Designing a minibinder against a DUF983 domain-containing protein

A tryptophan, set among prolines and aliphatic side chains, is the landmark of this site on the DUF983 domain-containing protein from Candidatus Paracaedibacteraceae. The site is mostly helical and nonpolar, with charged residues toward either end, and the 64-residue binder lays two helices along it. Every structure and binding effect described here is computed, not measured.

Target sequence: MTTPLPTTLKRGFLRTCPSCGQAKMFNGYLKIQDQCGKCNLDFDSIRSDDAPAYFTIAIVGHIVLPAASYVEFTYSPSLMTHILVWPPVITGLTLGLLPYIKGMMMAVTWVVKGRKKN

Starting binder: NILFELFKLFYKEAPKYFKIVKKIIKELEDDDDDEDEVELKAAIIANILLIIKIIIKLKELKHQ

The predicted pose of the binder on its target:
């Protein structure tokens, strides 16, 4: 029997093994372990390239672009003000989102590759 | 309209900014052991630069 796709994606989002959900995929903020300690799923084989970054840029952009537009139309601050304000906001959002997006993308990659452990 | 045009610019330019910034980070970094950190830095810097470009464009459009 195969695990339902929503459960698999939830496990990936929570940074746990998409196959068994009993062990963590990450040892640290973005450090991916070589394999699952419980079911021996090879985590390195399901690693995504740049896809998590592209998705994170898109998500952060969908938050920040309307917010920056609102601020510009409402207050019209100087360009220097924008340069001081938005880097911390973008950094915080990206730091908070990227590890979770990466975990979910690894689960997707595992499903696409036919749910193979080796 | 204006917001729609800004999103079109964002989607057009985002891959370009990410690739360029990633290349620069790889050339400047002494430590090459973690593609995940390069990915993070590139995503942050590219997004910052892109948002600033969009704000400049928005200021231009306000003068029309």
């Amino acid at each position: 029997m195969t695990t339902p796709l929503p459960t698999t994606l939830k496990r990936g989002f929570l940074r746990t093994c998409p196959s068994c959900g009993q062990a963590k995929m990450f040892n640290g903020y973005l450090k991916i372990q070589d394999q699952c300690g419980k079911c021996n799923l090879d985590f390195d084989s399901i690693r995504s390239d740049d896809a998590p970054a592209y998705f994170t840029i898109a998500i952060v952009g969908h938050i920040v672009l309307p917010a920056a537009s609102y601020v510009e139309f409402t207050y019209s601050p100087s360009l220097m003000t924008h340069i001081l304000v938005w880097p911390p906001v973008i950094t915080g959002l990206t730091l908070g989102l990227l590890p979770y997006i990466k975990g979910m993308m690894m689960a997707v990659t595992w499903v696409v590759k036919g749910r193979k452990k080796n | 309209n204006i917001l729609f045009e800004l999103f079109k610019l964002f989607y057009k330019e985002a891959p370009k900014y990410f690739k360029i910034v990633k290349k620069i980070i790889k050339e400047l970094e002494d430590d090459d052991d973690d593609e995940d950190e390069v990915e993070l830095k590139a995503a942050i810097i590219a997004n910052i630069l892109l948002i600033i470009k969009i704000i400049i464009k928005l200021k231009e459009l306000k003068h029309q």

Each mutant is compared with the parent sequence, meaning the best design so far. Swaps are always in the binder, and they carry forward only when a mutant becomes the new parent.

1. Lysine in place of Ile56 leaves computed binding about level. Both side chains rest against the target's Leu79, so lysine's carbon stem seems an adequate substitute for isoleucine here.

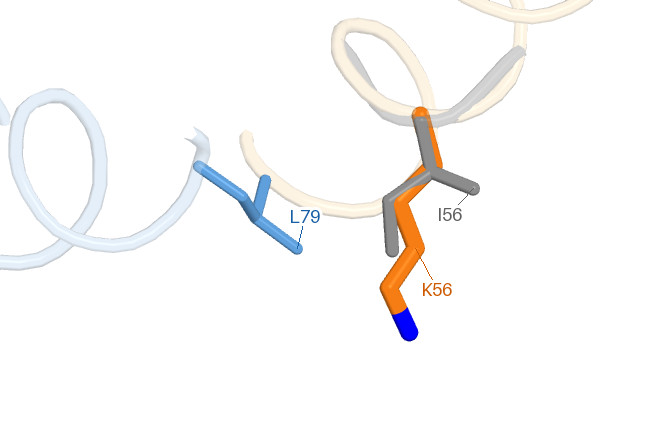
Lysine in place of Ile56 beside Leu79, with the old side chain gray, the new one orange and target residues blue, as in all close-ups. Throughout, dashed lines are the polar contacts of just the one model drawn; the discussion ignores those that don't recur across predictions.

2. Phenylalanine in place of Ile51 is predicted to boost binding, and this mutant becomes the parent sequence. The ring keeps isoleucine's contacts with target Val64, Trp86 and Ile90, gives up Leu65, and reaches Ala68 and His82. An aromatic group plausibly suits this largely nonpolar patch, although contacts also shift elsewhere along both binder helices.

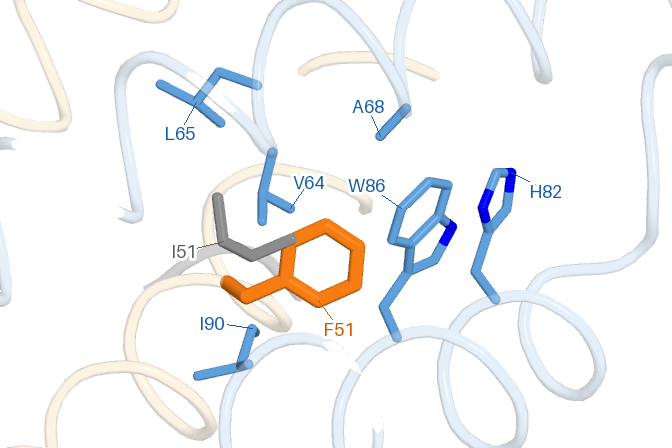
Phenylalanine in place of Ile51, with target Val64, Leu65, Ala68, His82, Trp86 and Ile90.

3. Aspartate in place of Ile44, methionine in place of Phe51 and arginine in place of Ile54 together bring a large predicted loss. Asp44 hydrogen-bonds to target Thr91 but leaves Thr94 and Leu95. Met51 trades target Val64, Ala68 and His82 for Leu65, which Arg54 also touches, as isoleucine did. Placing charges against nonpolar surface is a likely cost, but no swap is isolated.

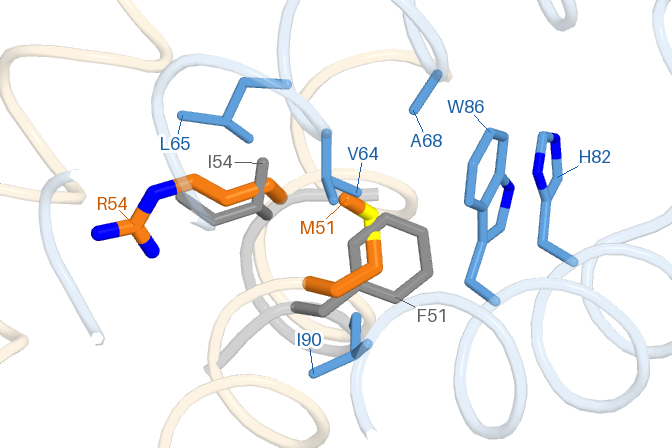
Methionine in place of Phe51 and arginine in place of Ile54, with target Val64, Leu65, Ala68, His82, Trp86 and Ile90.

4. With asparagine in place of Ile48, the model finds little difference in binding. The amide stays against target Pro87 and Ile90 and adds a hydrogen bond to Thr91, which may just repay the cost of shielding a polar group from water.

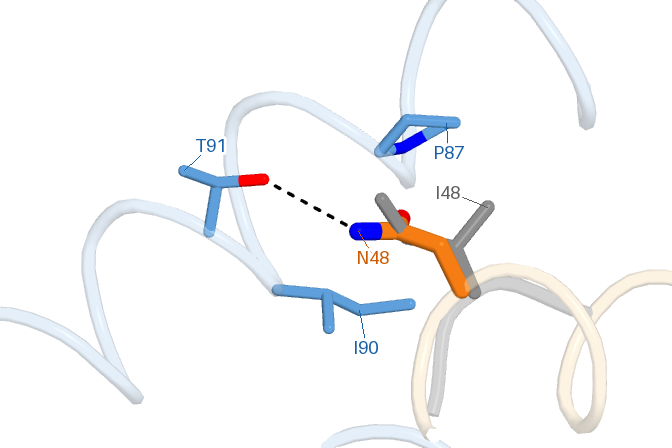
Asparagine in place of Ile48, with target Pro87, Ile90 and Thr91.

5. Serine in place of Phe51 has little predicted effect. It only grazes target Val64 and Ile90, losing the ring's contacts with Ala68, His82 and Trp86. Binder Ile52 and Ile55 pick up target Ile83 and Trp86, respectively, and may compensate. Still, ring packing alone cannot readily explain the earlier gain from phenylalanine.

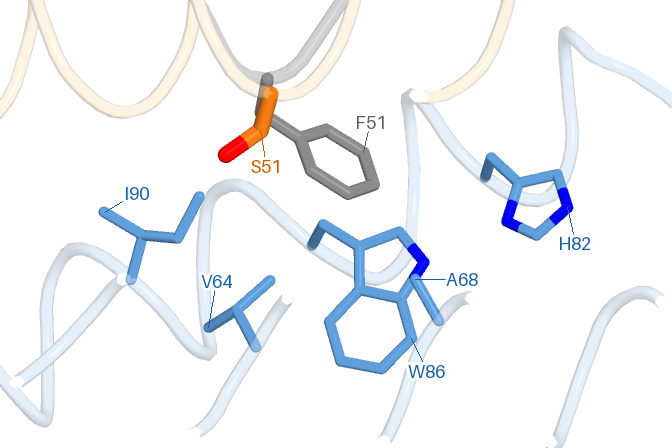
Serine in place of Phe51, with target Val64, Ala68, His82, Trp86 and Ile90.

6. Valine in place of Phe10, leucine in place of Phe18 and arginine in place of Lys19 leave predicted binding much as it was. Val10 only brushes target Ile57, Ala58 and Leu65, where the ring sat firmly. Leu18 keeps target Ala53, Tyr54 and Ile57 but loses Asp50, and position 19 goes from grazing Tyr54 to no lasting contact. Neither ring appears indispensable.

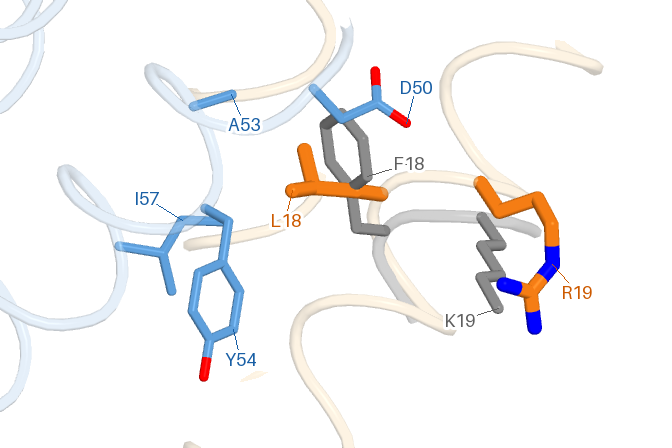
Leucine in place of Phe18 and arginine in place of Lys19, with target Asp50, Ala53, Tyr54 and Ile57.

7. A mutant with leucine in place of Ile2, lysine in place of Leu6 and arginine in place of Phe18 is far less likely to bind, by the model. In the parent, Ile2 meets target Phe73, Leu6 skims Leu65 and Ser69, and Phe18 covers Asp50, Ala53, Tyr54 and Ile57. The mutant cannot be placed reliably, so its contacts are unknown and the added charges are only suspects.

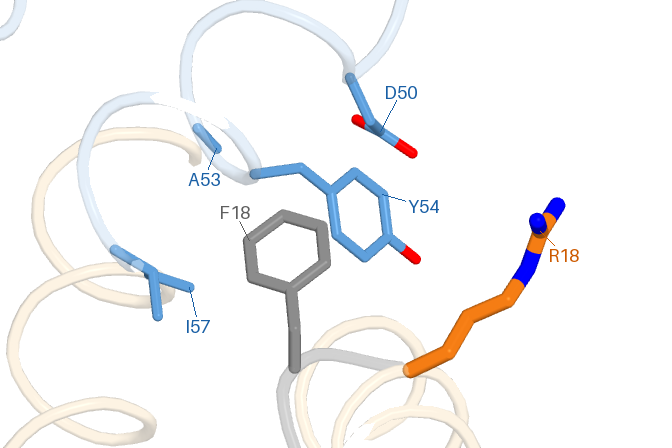
Arginine in place of Phe18, laid onto the parent's pose, with target Asp50, Ala53, Tyr54 and Ile57.

8. Computed binding goes down with leucine in place of Ala43. Alanine touches only target Ile57, whereas leucine also reaches Ala53, Thr56, Thr94 and Leu98. Meanwhile binder Glu39 loses its hydrogen bond to the target's Ala53 backbone, and binder Ile48 leaves target Ile90. Leucine may be too bulky for this space between target helices.

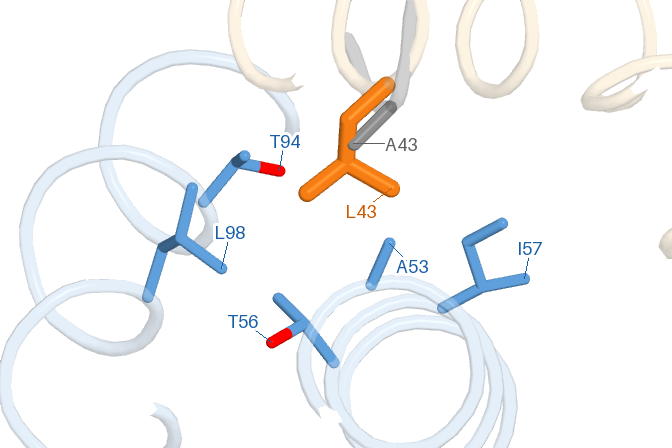
Leucine in place of Ala43, with target Ala53, Thr56, Ile57, Thr94 and Leu98.

9. Alanine in place of Ile48 makes no clear difference to modelled binding. The methyl group keeps target Pro87 and gives up Ile90, suggesting that bulk here contributes little.

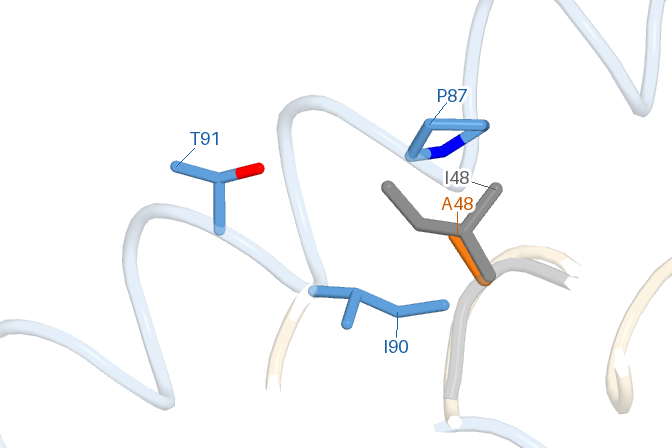
Alanine in place of Ile48, with target Pro87, Ile90 and Thr91.

10. Predicted binding holds steady with threonine in place of Ile55. Threonine, branched like isoleucine, meets the same target residues, Leu79 and His82, which seem to tolerate its hydroxyl.

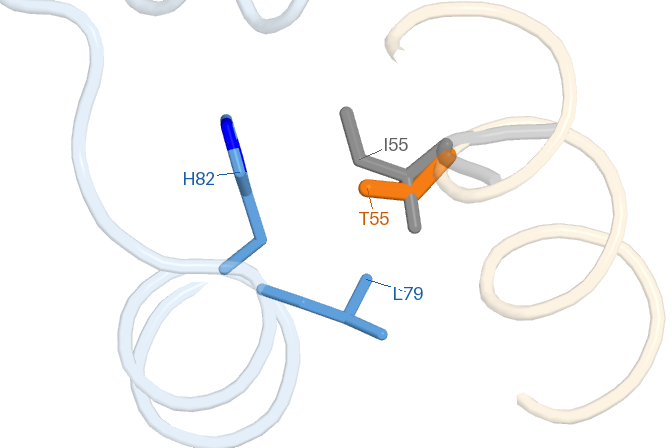
Threonine in place of Ile55, with target Leu79 and His82.

11. Tyrosine in place of Phe18, glycine in place of Leu40 and threonine in place of Ala43 give a predicted gain, and all three enter the parent sequence. Tyr18 keeps phenylalanine's target partners. Gly40 loses target Leu95 and scarcely reaches Leu30 and Leu98, while Thr43 extends beyond Ile57 to Ala53, Thr56, Thr94 and Leu98. Binder Asp36 gains a hydrogen bond to the target's Ile32 backbone. Threonine meets the same residues that leucine did at 43, so its smaller size, or room freed by glycine, may matter. The credit cannot be divided.

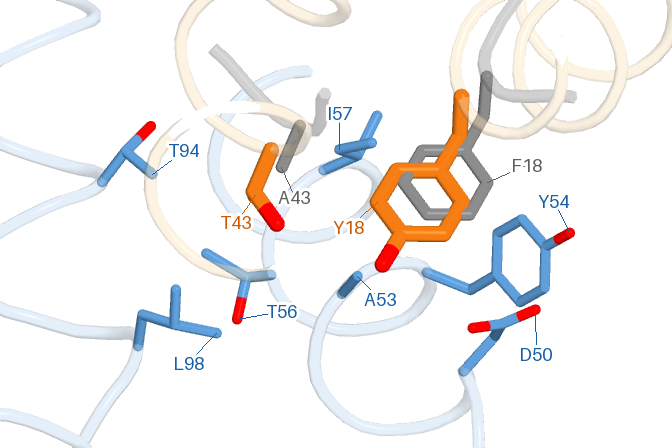
Tyrosine in place of Phe18 and threonine in place of Ala43, with target Asp50, Ala53, Tyr54, Thr56, Ile57, Thr94 and Leu98.

12. Methionine in place of Ile48 is roughly neutral for computed binding. Like alanine, it retains target Pro87 and loses Ile90, reinforcing the impression of a permissive position.

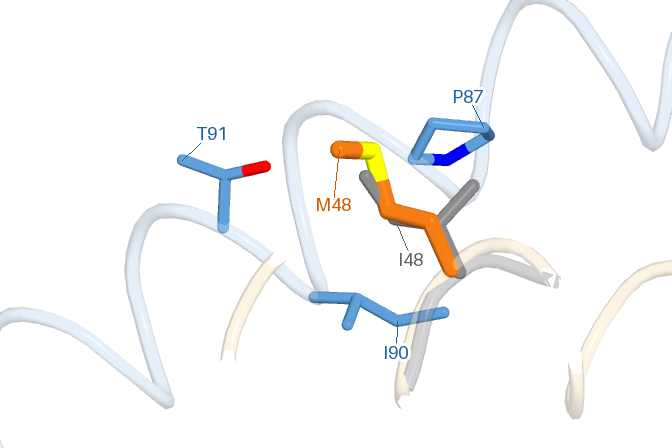
Methionine in place of Ile48, with target Pro87, Ile90 and Thr91.

13. Arginine in place of Tyr18 is predicted to diminish binding sharply. It forms a salt bridge with target Asp50 and still touches Tyr54, but abandons Ala53 and Ile57. Binder Pro15 and Thr43 also lose their contacts with target Tyr54 and Ile57, respectively. The charge pair apparently cannot make up for disturbed nonpolar packing, which may also explain the earlier mutant containing Arg18.

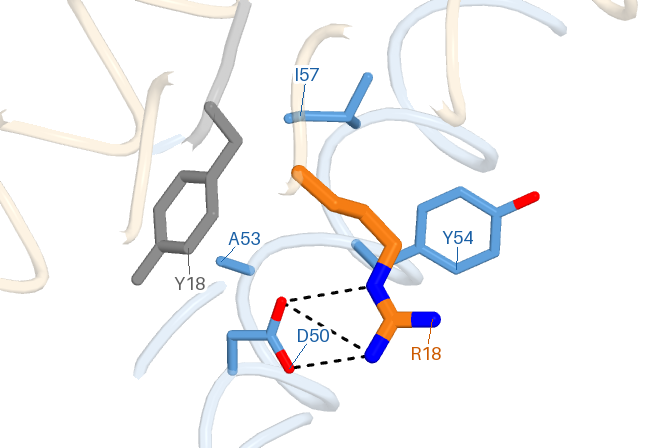
Arginine in place of Tyr18, with target Asp50, Ala53, Tyr54 and Ile57.

14. Alanine in place of Leu3, leucine in place of Phe10 and leucine in place of Phe51 produce neither a predicted gain nor a loss. Ala3 lets go of target Pro66, Leu10 keeps only Gly61, and Leu51 holds Val64, Trp86 and Ile90 without Ala68. New contacts, including binder Leu6 with target Leu65, may offset the thinner packing.

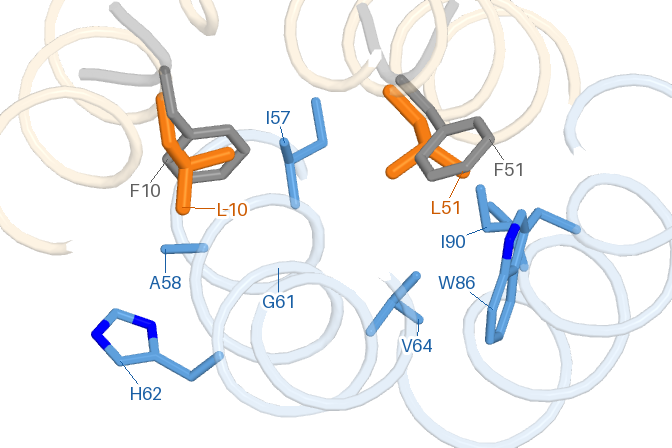
Leucine in place of both Phe51 and Phe10, with target Ile57, Ala58, Gly61, His62, Val64, Trp86 and Ile90.

15. With histidine in place of Phe10, computed binding goes up, and the swap joins the parent sequence. The smaller, more polar ring stays on target Ile57, Gly61 and Leu65 but leaves Ala58. Binder Leu3 gains target Leu65 and binder Asn47 gains Val60, while binder Tyr11 loses its hydrogen bond to His62. These contacts offer no clear reason for the gain.

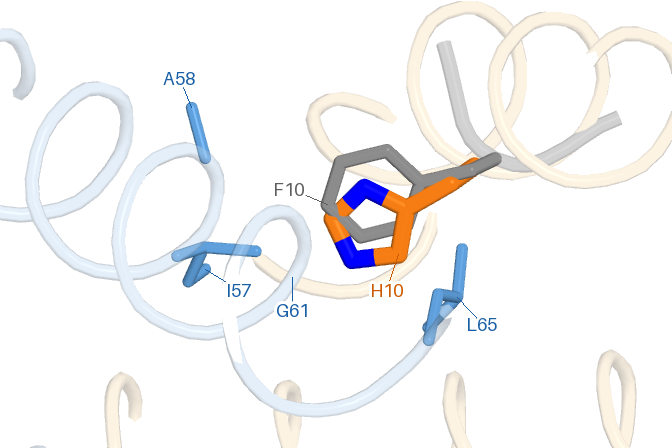
Histidine in place of Phe10, with target Ile57, Ala58, Gly61 and Leu65.

16. Tyrosine in place of Asp36, methionine in place of Phe51 and valine in place of Ile55 make the mutant less likely to bind, by the model. Tyr36 lies against the target loop from Leu30 to Ile32 and hydrogen-bonds to Arg47, but forfeits aspartate's salt bridges to Arg47 and Lys102 and its bond to the Ile32 backbone. Met51 loses target Ala68, and Val55 keeps Leu79 and His82. The missing charge is a plausible cause, though it is not tested alone.

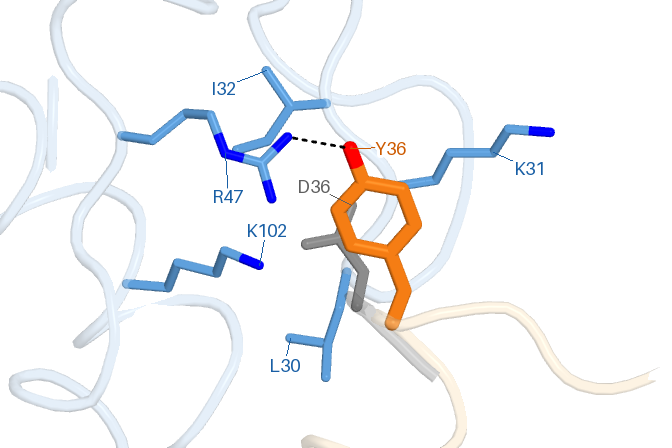
Tyrosine in place of Asp36, with target Leu30, Lys31, Ile32, Arg47 and Lys102.

17. A predicted loss follows from leucine in place of Tyr18, serine in place of Ile44 and methionine in place of Ile52. Leu18 loses target Ile57, Ser44 keeps Thr91 but not Thr94 or Leu95, and Met52 adds Pro87 to its contact with Ile83. Binder Thr43 also slips off target Thr56 and Ile57. Leucine at 18 is tolerated in an earlier mutant, so suspicion leans toward the polar residue at 44.

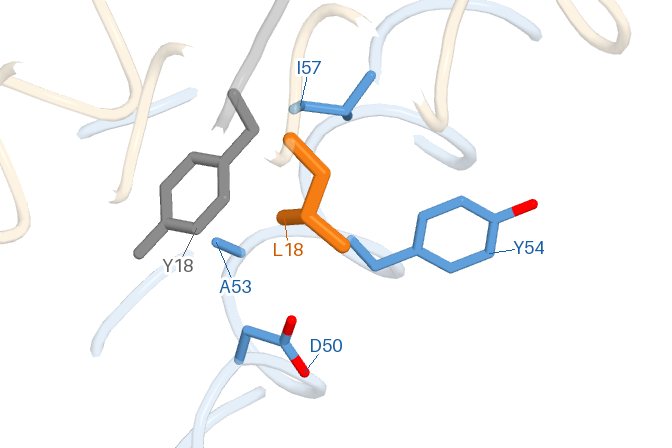
Leucine in place of Tyr18, with target Asp50, Ala53, Tyr54 and Ile57.

18. Valine in place of Ile44 leaves computed binding essentially unchanged. It preserves the contacts with target Thr91, Thr94 and Leu95, so a shorter branched hydrophobic side chain appears sufficient.

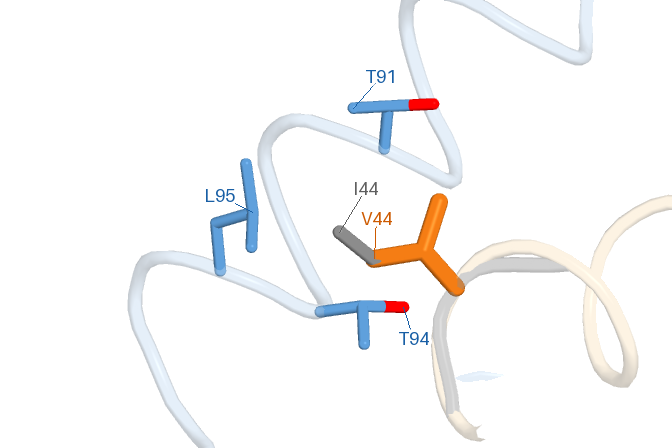
Valine in place of Ile44, with target Thr91, Thr94 and Leu95.

The best design is mutant 15, which differs from the start by His10, Tyr18, Gly40, Thr43 and Phe51. Its predicted binding is far better than the starting binder's, and its interface is modelled with confidence.

Final binder: NILFELFKLHYKEAPKYYKIVKKIIKELEDDDDDEDEVEGKATIIANILLFIKIIIKLKELKHQ

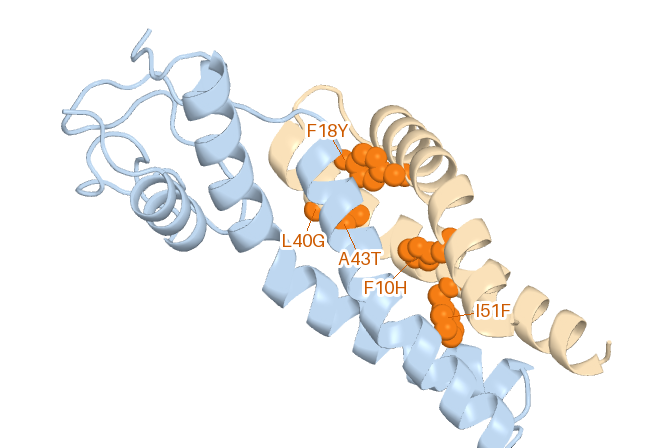
The final complex, with the target pale blue, the binder pale orange and side chains that differ from the start as orange spheres.

The predictions favor uncharged packing along the target's helices, with charge pairing toward the ends. Binder position 18 suits an aromatic residue over target Ala53, Tyr54 and Ile57, and position 44 a branched hydrophobic one against Thr91, Thr94 and Leu95. Histidine is preferred at 10 and phenylalanine at 51, beside target Trp86, though both positions accept some smaller residues. Threonine at 43 is favored in combination with Gly40 and Tyr18. Binder Asp36 is worth keeping for target Arg47 and Lys102. Binder Lys59 and Lys62 pair with target Glu72 at the far end, but their importance is untested. Position 48 is permissive, and 55 and 56 each tolerate a polar swap.

The clearest things to avoid are arginine at 18 and leucine at 43 alongside Leu40. Polar residues at 44, methionine at 51 and removal of the acid at 36 also accompany predicted losses, but only in combined swaps.